How can a small protein hold a site that is part flexible-looking loop, part strand and part helix, with greasy side chains set among charged ones? That is the problem posed by a THUMP domain-containing protein from Candidatus Marsarchaeota, approached here with a 74-residue minibinder. All structures and outcomes below reflect a computer's prediction of the interface, not laboratory measurement.

Target: MTGPAWLKSDEDLECEEPKAYVVVCSKAGKENSAFTEALDVLILSEAKPVLLKRTKTGGVFVFSISKDAAGRARALFKRGCAAISNVLYGEKVFTNMHELEGVLKSERVSIRIREKGDAFKDLQERSGSKASVLEVFEECAFLCTQKWV

Starting binder: MSKYPGDVYGVQIKSEADKLSDKDFKIIEKLVKKAVKKIKKEKLTSPNQRVAQNDKFVLYADVKKKEILVYAIL

Predicted starting complex, target first:
């Protein structure tokens, strides 16, 4: 067991529940403020956020959230953000190119490469809808279907 | 056993815990102690509020459930 004895995992007490994903982009120079701003919203929404990814610059980050909290989180993000430039929501994550075959057929889906890696090395960035965006990281890609901010 | 029975919070790291060093865990322990003191001093009862922070970590607490959630800022 890593860490002190007083440290406990939430996983020991929870049943599996549906997950969704929120991708947040900060305004330039406001990366840490955007992180805590987004986290405050998600915690207030009771979304049970878990940080899955953050780029090296710290300007793009992904939380998993409880799907049941999506409506509350959306409403709070839309009231206004000081440090956040973009918030995207989706319900699917992919781990290889074969899983993306259907998604890539739609020219409407934008592709943003946030981290390069072998799993998605053949993908190229492309512009499409601002509300339908594949956010690509080294080992996983999140399909966002709604633009909240 | 915790050094403060009766005030023990279940602490959960909700970011990439595998990347945390022993030094990071000592920092988190100090922040947890600060958070528990703040909760008692200010008699906080609200769920899911920010109770401690430094340049590396931010902590949220649910006082009713006796849970503290830890996020690494960078």
């Amino acid at each position: 067991m890593t860490g002190p004895a007083w440290l406990k995992s939430d996983e020991d007490l929870e049943c599996e529940e549906p997950k969704a994903y929120v991708v947040v982009c900060s305004k330039a120079g406001k990366e840490n403020s955007a992180f805590t701003e987004a986290l405050d919203v998600l915690i207030l929404s009771e979304a049970k956020p878990v940080l899955l990814k953050r780029t090296k610059t710290g300007g793009v980050f992904v939380f998993s959230i409880s799907k049941d909290a999506a409506g509350r989180a959306r409403a709070l993000f839309k009231r206004g953000c000081a440090a956040i430039s973009n918030v995207l929501y989706g319900e699917k994550v992919f781990t290889n190119m074969h899983e993306l075959e259907g998604v890539l057929k739609s020219e409407r889906v934008s592709i943003r490469i946030r981290e390069k890696g072998d799993a998605f090395k053949d993908l190229q960035e492309r512009s499409g809808s601002k509300a339908s965006v594949l956010e690509v990281f080294e080992e996983c890609a999140f399909l966002c279907t709604q633009k909240w901010v | 056993m915790s050094k403060y029975p009766g005030d023990v919070y279940g602490v959960q790291i909700k970011s990439e815990a595998d990347k945390l060093s022993d030094k990071d865990f000592k920092i988190i322990e100090k922040l947890v102690k600060k958070a528990v003191k703040k909760i008692k001093k200010e008699k906080l009862t609200s769920p899911n509020q920010r109770v401690a922070q430094n340049d590396k970590f931010v902590l949220y607490a649910d006082v009713k459930k006796k849970e503290i959630l830890v996020y690494a800022i960078l």

Substitutions are always in the binder. Each variant is built from the running best, initially the starting binder, and compared with it.

## Variant 1

Problem: Strand residue Q12 grazes target L7 and K8, while loop residue K14 pairs backbones with target L51. Is predicted binding diminished in the Q12N+K14Y variant?

Solution: No; it is greatly enhanced, and both substitutions carry forward. N12 meets target L13, Y14 keeps the backbone bond and rests on target V50, and binder I73 gains target T36. An aromatic ring plausibly suits the nonpolar valine, though neither substitution is isolated.

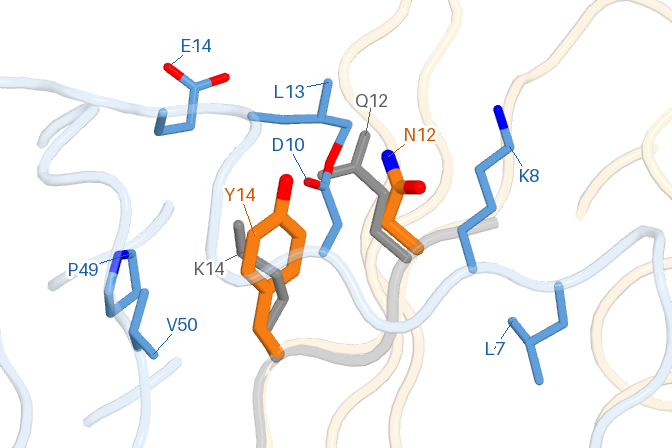
Q12N+K14Y near target L13 and V50, with old side chains gray, new ones orange and target residues blue. In every panel, a dashed line is a polar contact in that particular model; only those that persist from model to model count as bonds in the text.

## Variant 2

Problem: Y14 contacts target V50 and L51, and terminal L74 lies against target R54. How does Y14K+L74Q stack up against the running best on predicted binding?

Solution: Far behind it. K14 keeps those contacts and adds a salt bridge to target D10, but Q74 only skims the target. The new charge pair may not repay the lost nonpolar surface.

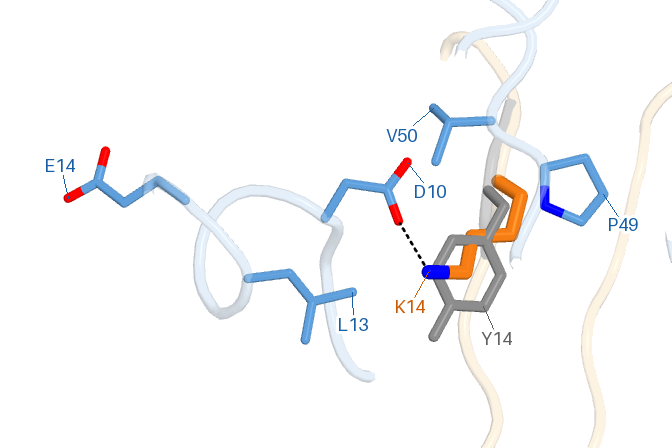
Y14K near target D10 and V50.

## Variant 3

Problem: V11 touches target W6 and L7 and pairs backbones with K8; binder N12 touches target L13. Is V11M+N12S predicted to harm or help the complex?

Solution: It is very harmful, with no reliable placement emerging. Methionine may be too long for this strand position, but serine could also be responsible.

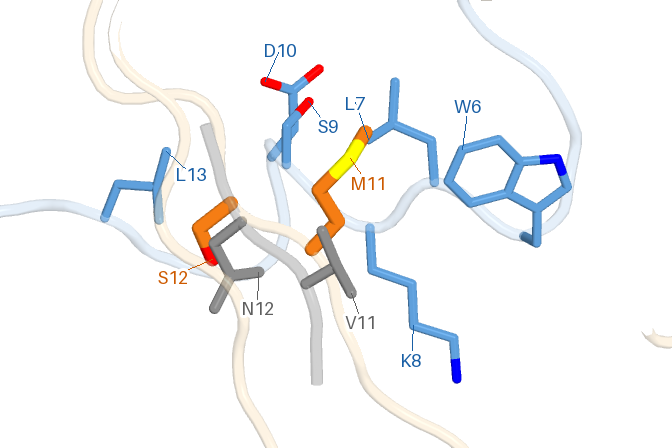
V11M+N12S near target W6, L7 and L13.

## Variant 4

Problem: In the binder's loops, P5 touches target W6 and R50 forms a salt bridge with target D40. Is P5T+R50K a predicted upgrade?

Solution: No, it's a steep downgrade, and the binding position becomes uncertain. Lysine keeps the charge, so arginine's geometry or proline's rigidity may matter.

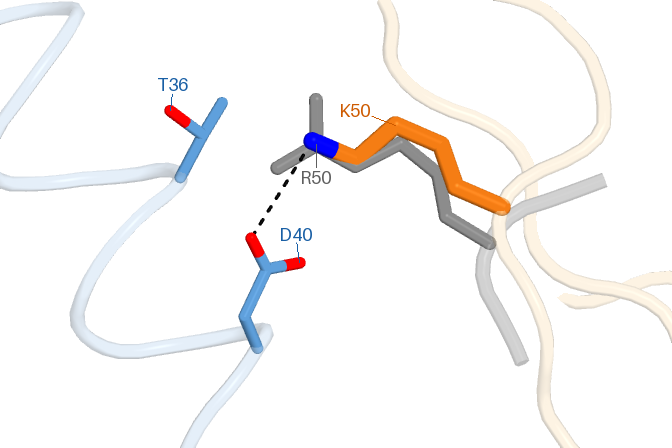
R50K near target T36 and D40.

## Variant 5

Problem: V11 and helix residue E29 both touch target W6. Does V11W+E29I reduce predicted affinity?

Solution: Yes, sharply. The binder shifts, neither new residue keeps steady contact, and binder Y4 and P5 lose target W6. The bulky tryptophan probably crowds the target's loop.

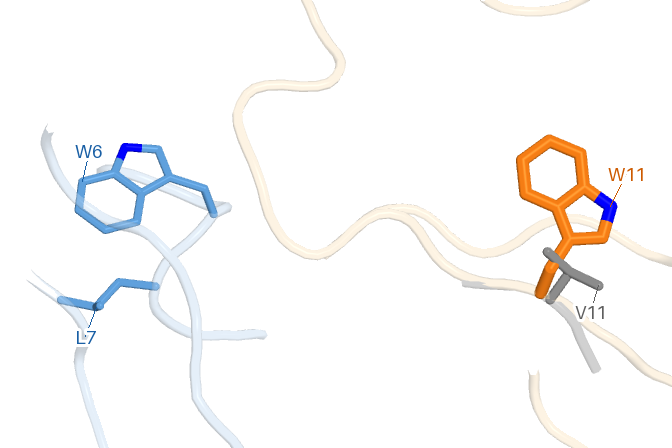
V11W near target W6 and L7.

## Variant 6

Problem: Y14 rests on target V50. Strand residue Y60 covers target L39, D40 and I43, hydrogen bonding to D40. Is predicted binding diminished with Y14K+Y60F?

Solution: Yes, severely, leaving no dependable arrangement. Removing the ring at 14, the hydroxyl at 60, or both could be the cause.

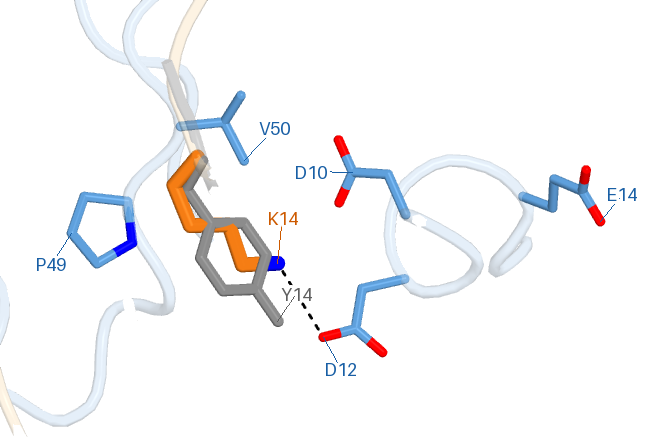
Y14K near target D10, P49 and V50.

## Variant 7

Problem: Strand residue I13 brushes target L7, Y14 rests on target V50, and loop residue A17 has no steady partner. How does I13L+Y14K+A17P stack up in the prediction?

Solution: Far behind. L13 engages target L7 and the K8 backbone, while P17 makes only glancing contact. K14 pairs with target D10 but leaves V50, again suggesting that charge replaces the ring poorly.

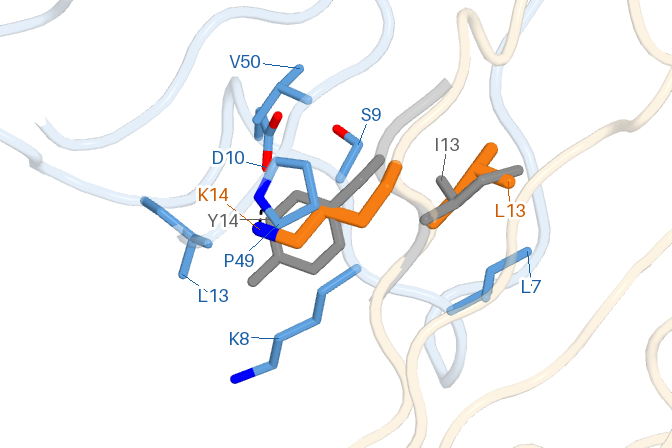
I13L+Y14K near target L7, D10 and V50.

## Variant 8

Problem: Loop residue S15 touches target L51, and R50 pairs with target D40. Is S15N+R50L harmful or helpful to the modelled complex?

Solution: Very harmful; no convincing placement is found. Leucine cannot form the salt bridge, and asparagine may be too large at 15.

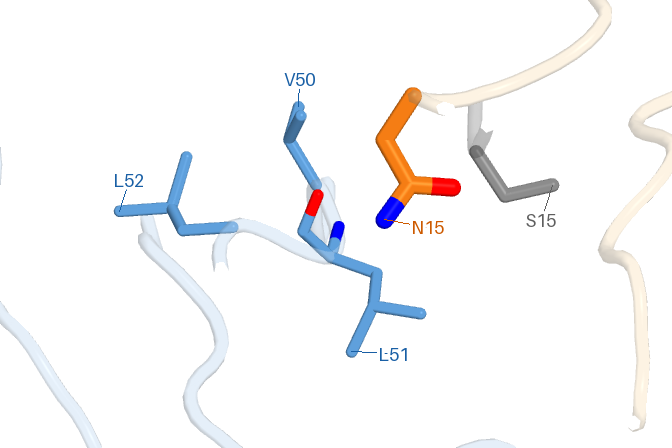
S15N near target V50, L51 and L52.

## Variant 9

Problem: Loop residue Y4 touches target W6, N12 touches target L13, and S21 has no steady contact. Is Y4N+N12I+S21T a predicted upgrade?

Solution: No, it's a large downgrade. N4 still touches target W6, I12 adds target K8 and D10, and T21 stays free. Binder E67 gains a salt bridge to target K8, but binder S15, F25 and E29 lose target L51, L7 and W6 respectively. Those losses may outweigh the gains.

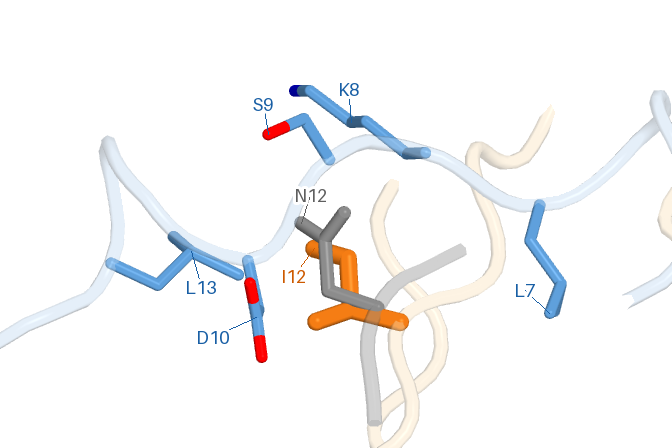
N12I near target K8, D10 and L13.

## Variant 10

Problem: Y14 rests on target V50, and strand residue A72 grazes target F35. Does Y14K+A72Q reduce predicted affinity?

Solution: Yes, greatly. K14 keeps only its backbone bond, and Q72 adds little. Every return to lysine has fared badly, which implicates position 14, although other substitutions always accompany it.

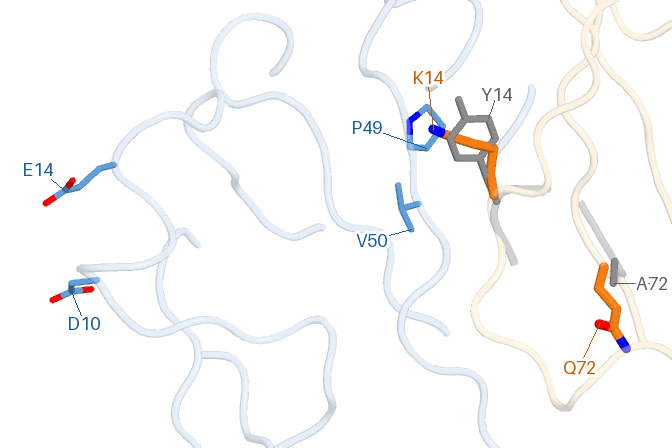
Y14K near target D10 and V50.

## Variant 11

Problem: I13 lightly touches target L7, and loop residue K64 has no steady partner. Is predicted binding diminished with I13L+K64E?

Solution: Yes, diminished. L13 meets target L7 and forms backbone bonds with K8 and D10, while E64 stays free and binder S15 loses target L51. These contacts offer no clear explanation.

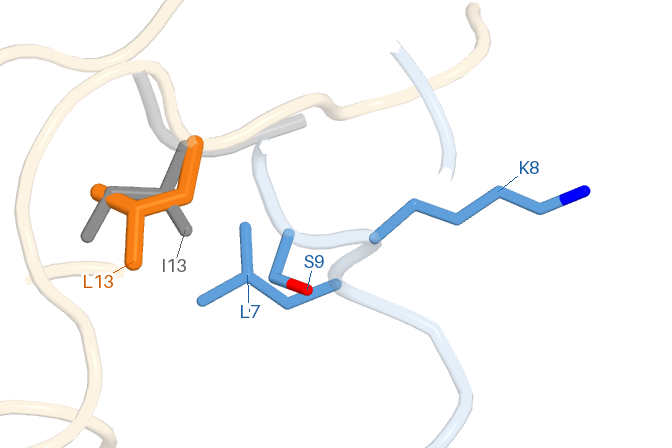
I13L near target L7, K8 and S9.

## Variant 12

Problem: V11 touches target W6 and L7, and N12 touches target L13. Loop residue I73 covers target N32, F35 and T36, its backbone bonding to R54. How does V11A+N12H+I73L stack up on predicted binding?

Solution: Ahead, and all three carry forward. A11 keeps target W6 and the K8 backbone bond, H12 leans on target K8, and L73 retains target N32 and F35. Binder Y60 and L74 gain hydrogen bonds to target T36 and N32 respectively. Trimming position 11 may let the chains settle better, but the credit cannot be divided.

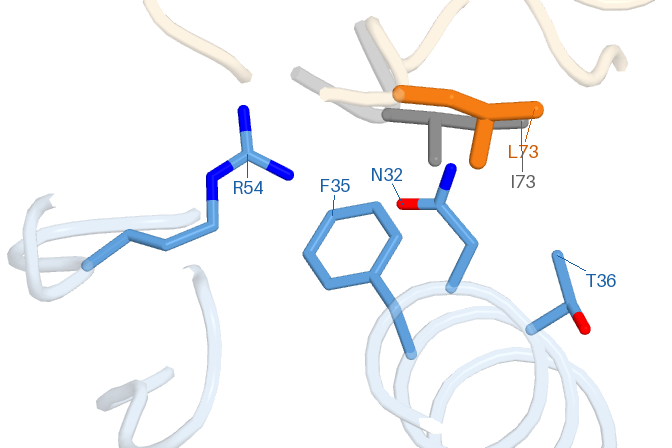
I73L near target N32, F35, T36 and R54.

## Variant 13

Problem: S15 touches target L51; L74 lies on target R54, its backbone bonding to N32. Is S15D+L74F predicted to be harmful or helpful?

Solution: Very harmful, with no trustworthy complex emerging. A charge beside the target's leucine, or a rigid ring at the binder's end, may fit poorly.

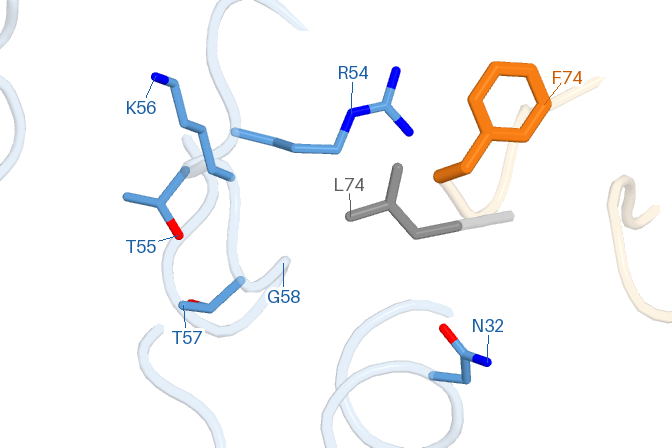
L74F near target N32 and R54.

## Variant 14

Problem: Y4 touches target W6, and the backbone of A72 bonds to target R54. Is Y4N+A72K a predicted upgrade?

Solution: Yes, it's an upgrade, and both carry forward. N4 barely reaches target W6, and K72 keeps the backbone bond while bringing like charges together, so neither explains the gain directly. It may arise elsewhere: binder H12 gains target E11, and binder R50 now hydrogen bonds to target T36.

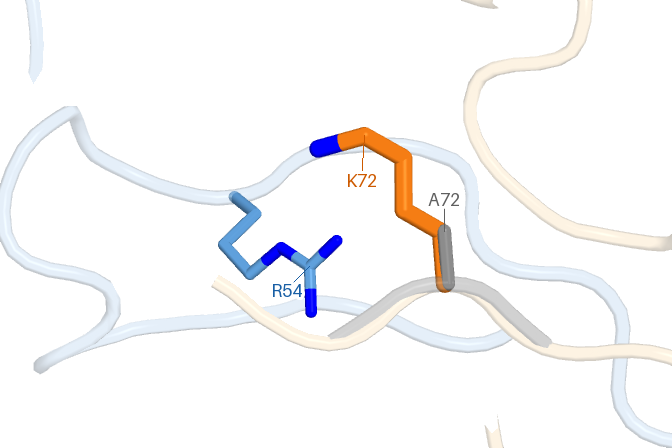
A72K near target R54.

## Variant 15

Problem: S15 touches target L51, A17 grazes target S9, and Y60 hydrogen bonds to target D40. Does S15D+A17R+Y60F reduce predicted affinity?

Solution: Yes, greatly. D15 and R17 form salt bridges with target R54 and D12 respectively. However, F60 keeps its packing without the hydrogen bond, and binder Y14 loses its backbone bond to target L51. The new charge pairs may pull the loop out of alignment.

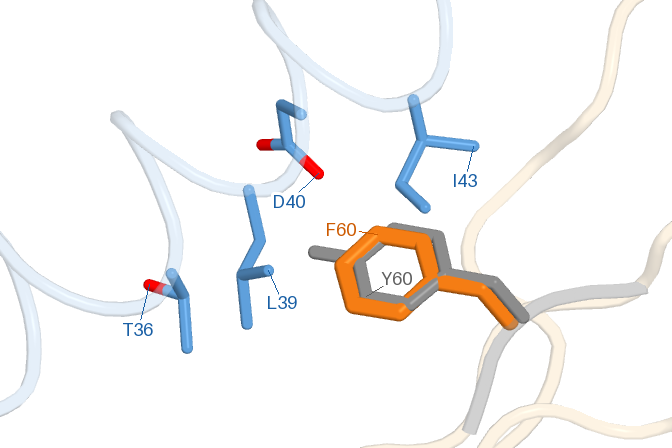
Y60F near target L39, D40 and I43.

## Variant 16

Problem: A11 touches target W6 and bonds to the K8 backbone; H12 contacts target K8 and hydrogen bonds to E11. Is predicted binding diminished with A11K+H12Y?

Solution: Yes, severely. Both new residues only skim the target, and binder I13 and Y14 lose their backbone bonds to it. As with methionine and tryptophan, a large residue at 11 probably disrupts the pairing.

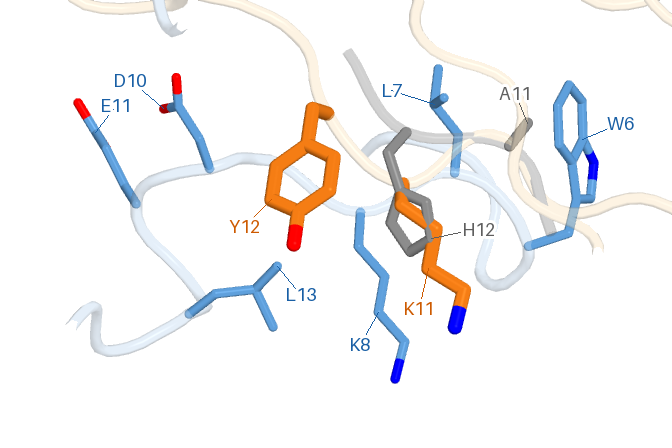
A11K+H12Y near target W6, K8 and E11.

## Variant 17

Problem: On the first helix, F25 covers target G3, P4 and L7, and I28 covers target W6 and L7. Strand residue L69 has no steady partner. How does F25M+I28M+L69V stack up in the prediction?

Solution: Far behind. Both methionines retain only target L7, V69 stays free, and binder Y14 loses its backbone bond. Flexible side chains may cradle the target's loop less well than ringed or branched ones.

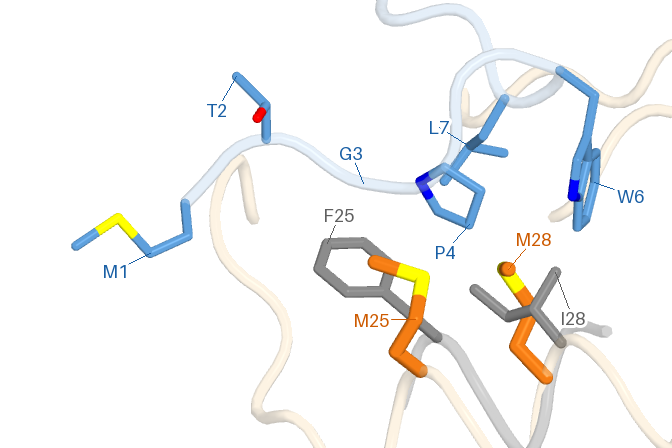
F25M+I28M near target P4, W6 and L7.

## Variant 18

Problem: Loop residue E16 touches target L51 and forms a salt bridge with R54; L74 contacts target R54 and N32. Is E16D+L74V harmful or helpful to the modelled complex?

Solution: Very harmful. D16 loses the salt bridge, and both new residues barely reach the target. Each is shorter than its predecessor, so reach is the likely issue.

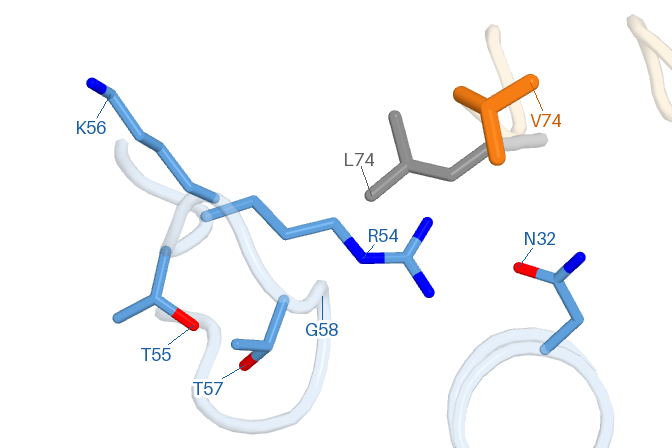
L74V near target N32 and R54.

## What this target wants

The overall best is variant 14, carrying Y4N+V11A+Q12H+K14Y+A72K+I73L. Its interface is predicted with confidence, and its computed binding is far better than the starting binder's.

Final binder: MSKNPGDVYGAHIYSEADKLSDKDFKIIEKLVKKAVKKIKKEKLTSPNQRVAQNDKFVLYADVKKKEILVYKLL

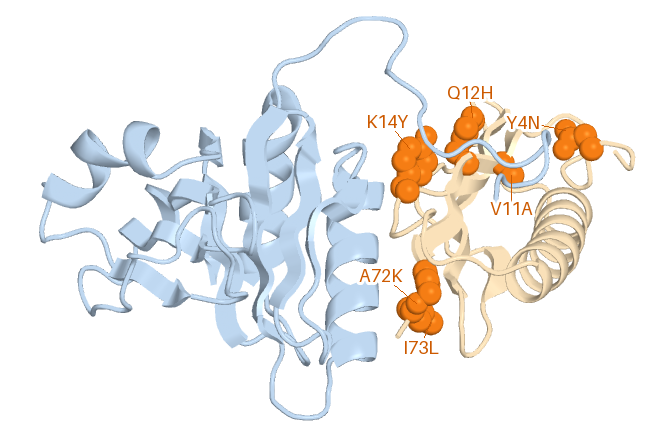
The final complex, with target pale blue, binder pale orange and changed side chains as orange spheres.

The predictions favor backbone pairing from binder positions 11 and 13 to target K8, and from 14 to target L51. They go with a small residue at 11, histidine at 12, isoleucine at 13, tyrosine at 14 and serine at 15. Binder F25 and I28 supply shaped nonpolar surfaces for the target's N-terminal loop around W6 and L7.

On the target's helix, the favored designs meet D40 with binder R50 and the hydroxyl of Y60. Binder Y60, L73 and the never-varied Y71 cover target F35, L39 and I43 between them. Near target R54, the predictions favor the reach of binder E16 and L74.

Avoid bulk at 11, lysine at 14, shortening at 16 and 74, and new salt bridges that cost backbone pairing. Because every variant combines substitutions, these preferences remain inferences.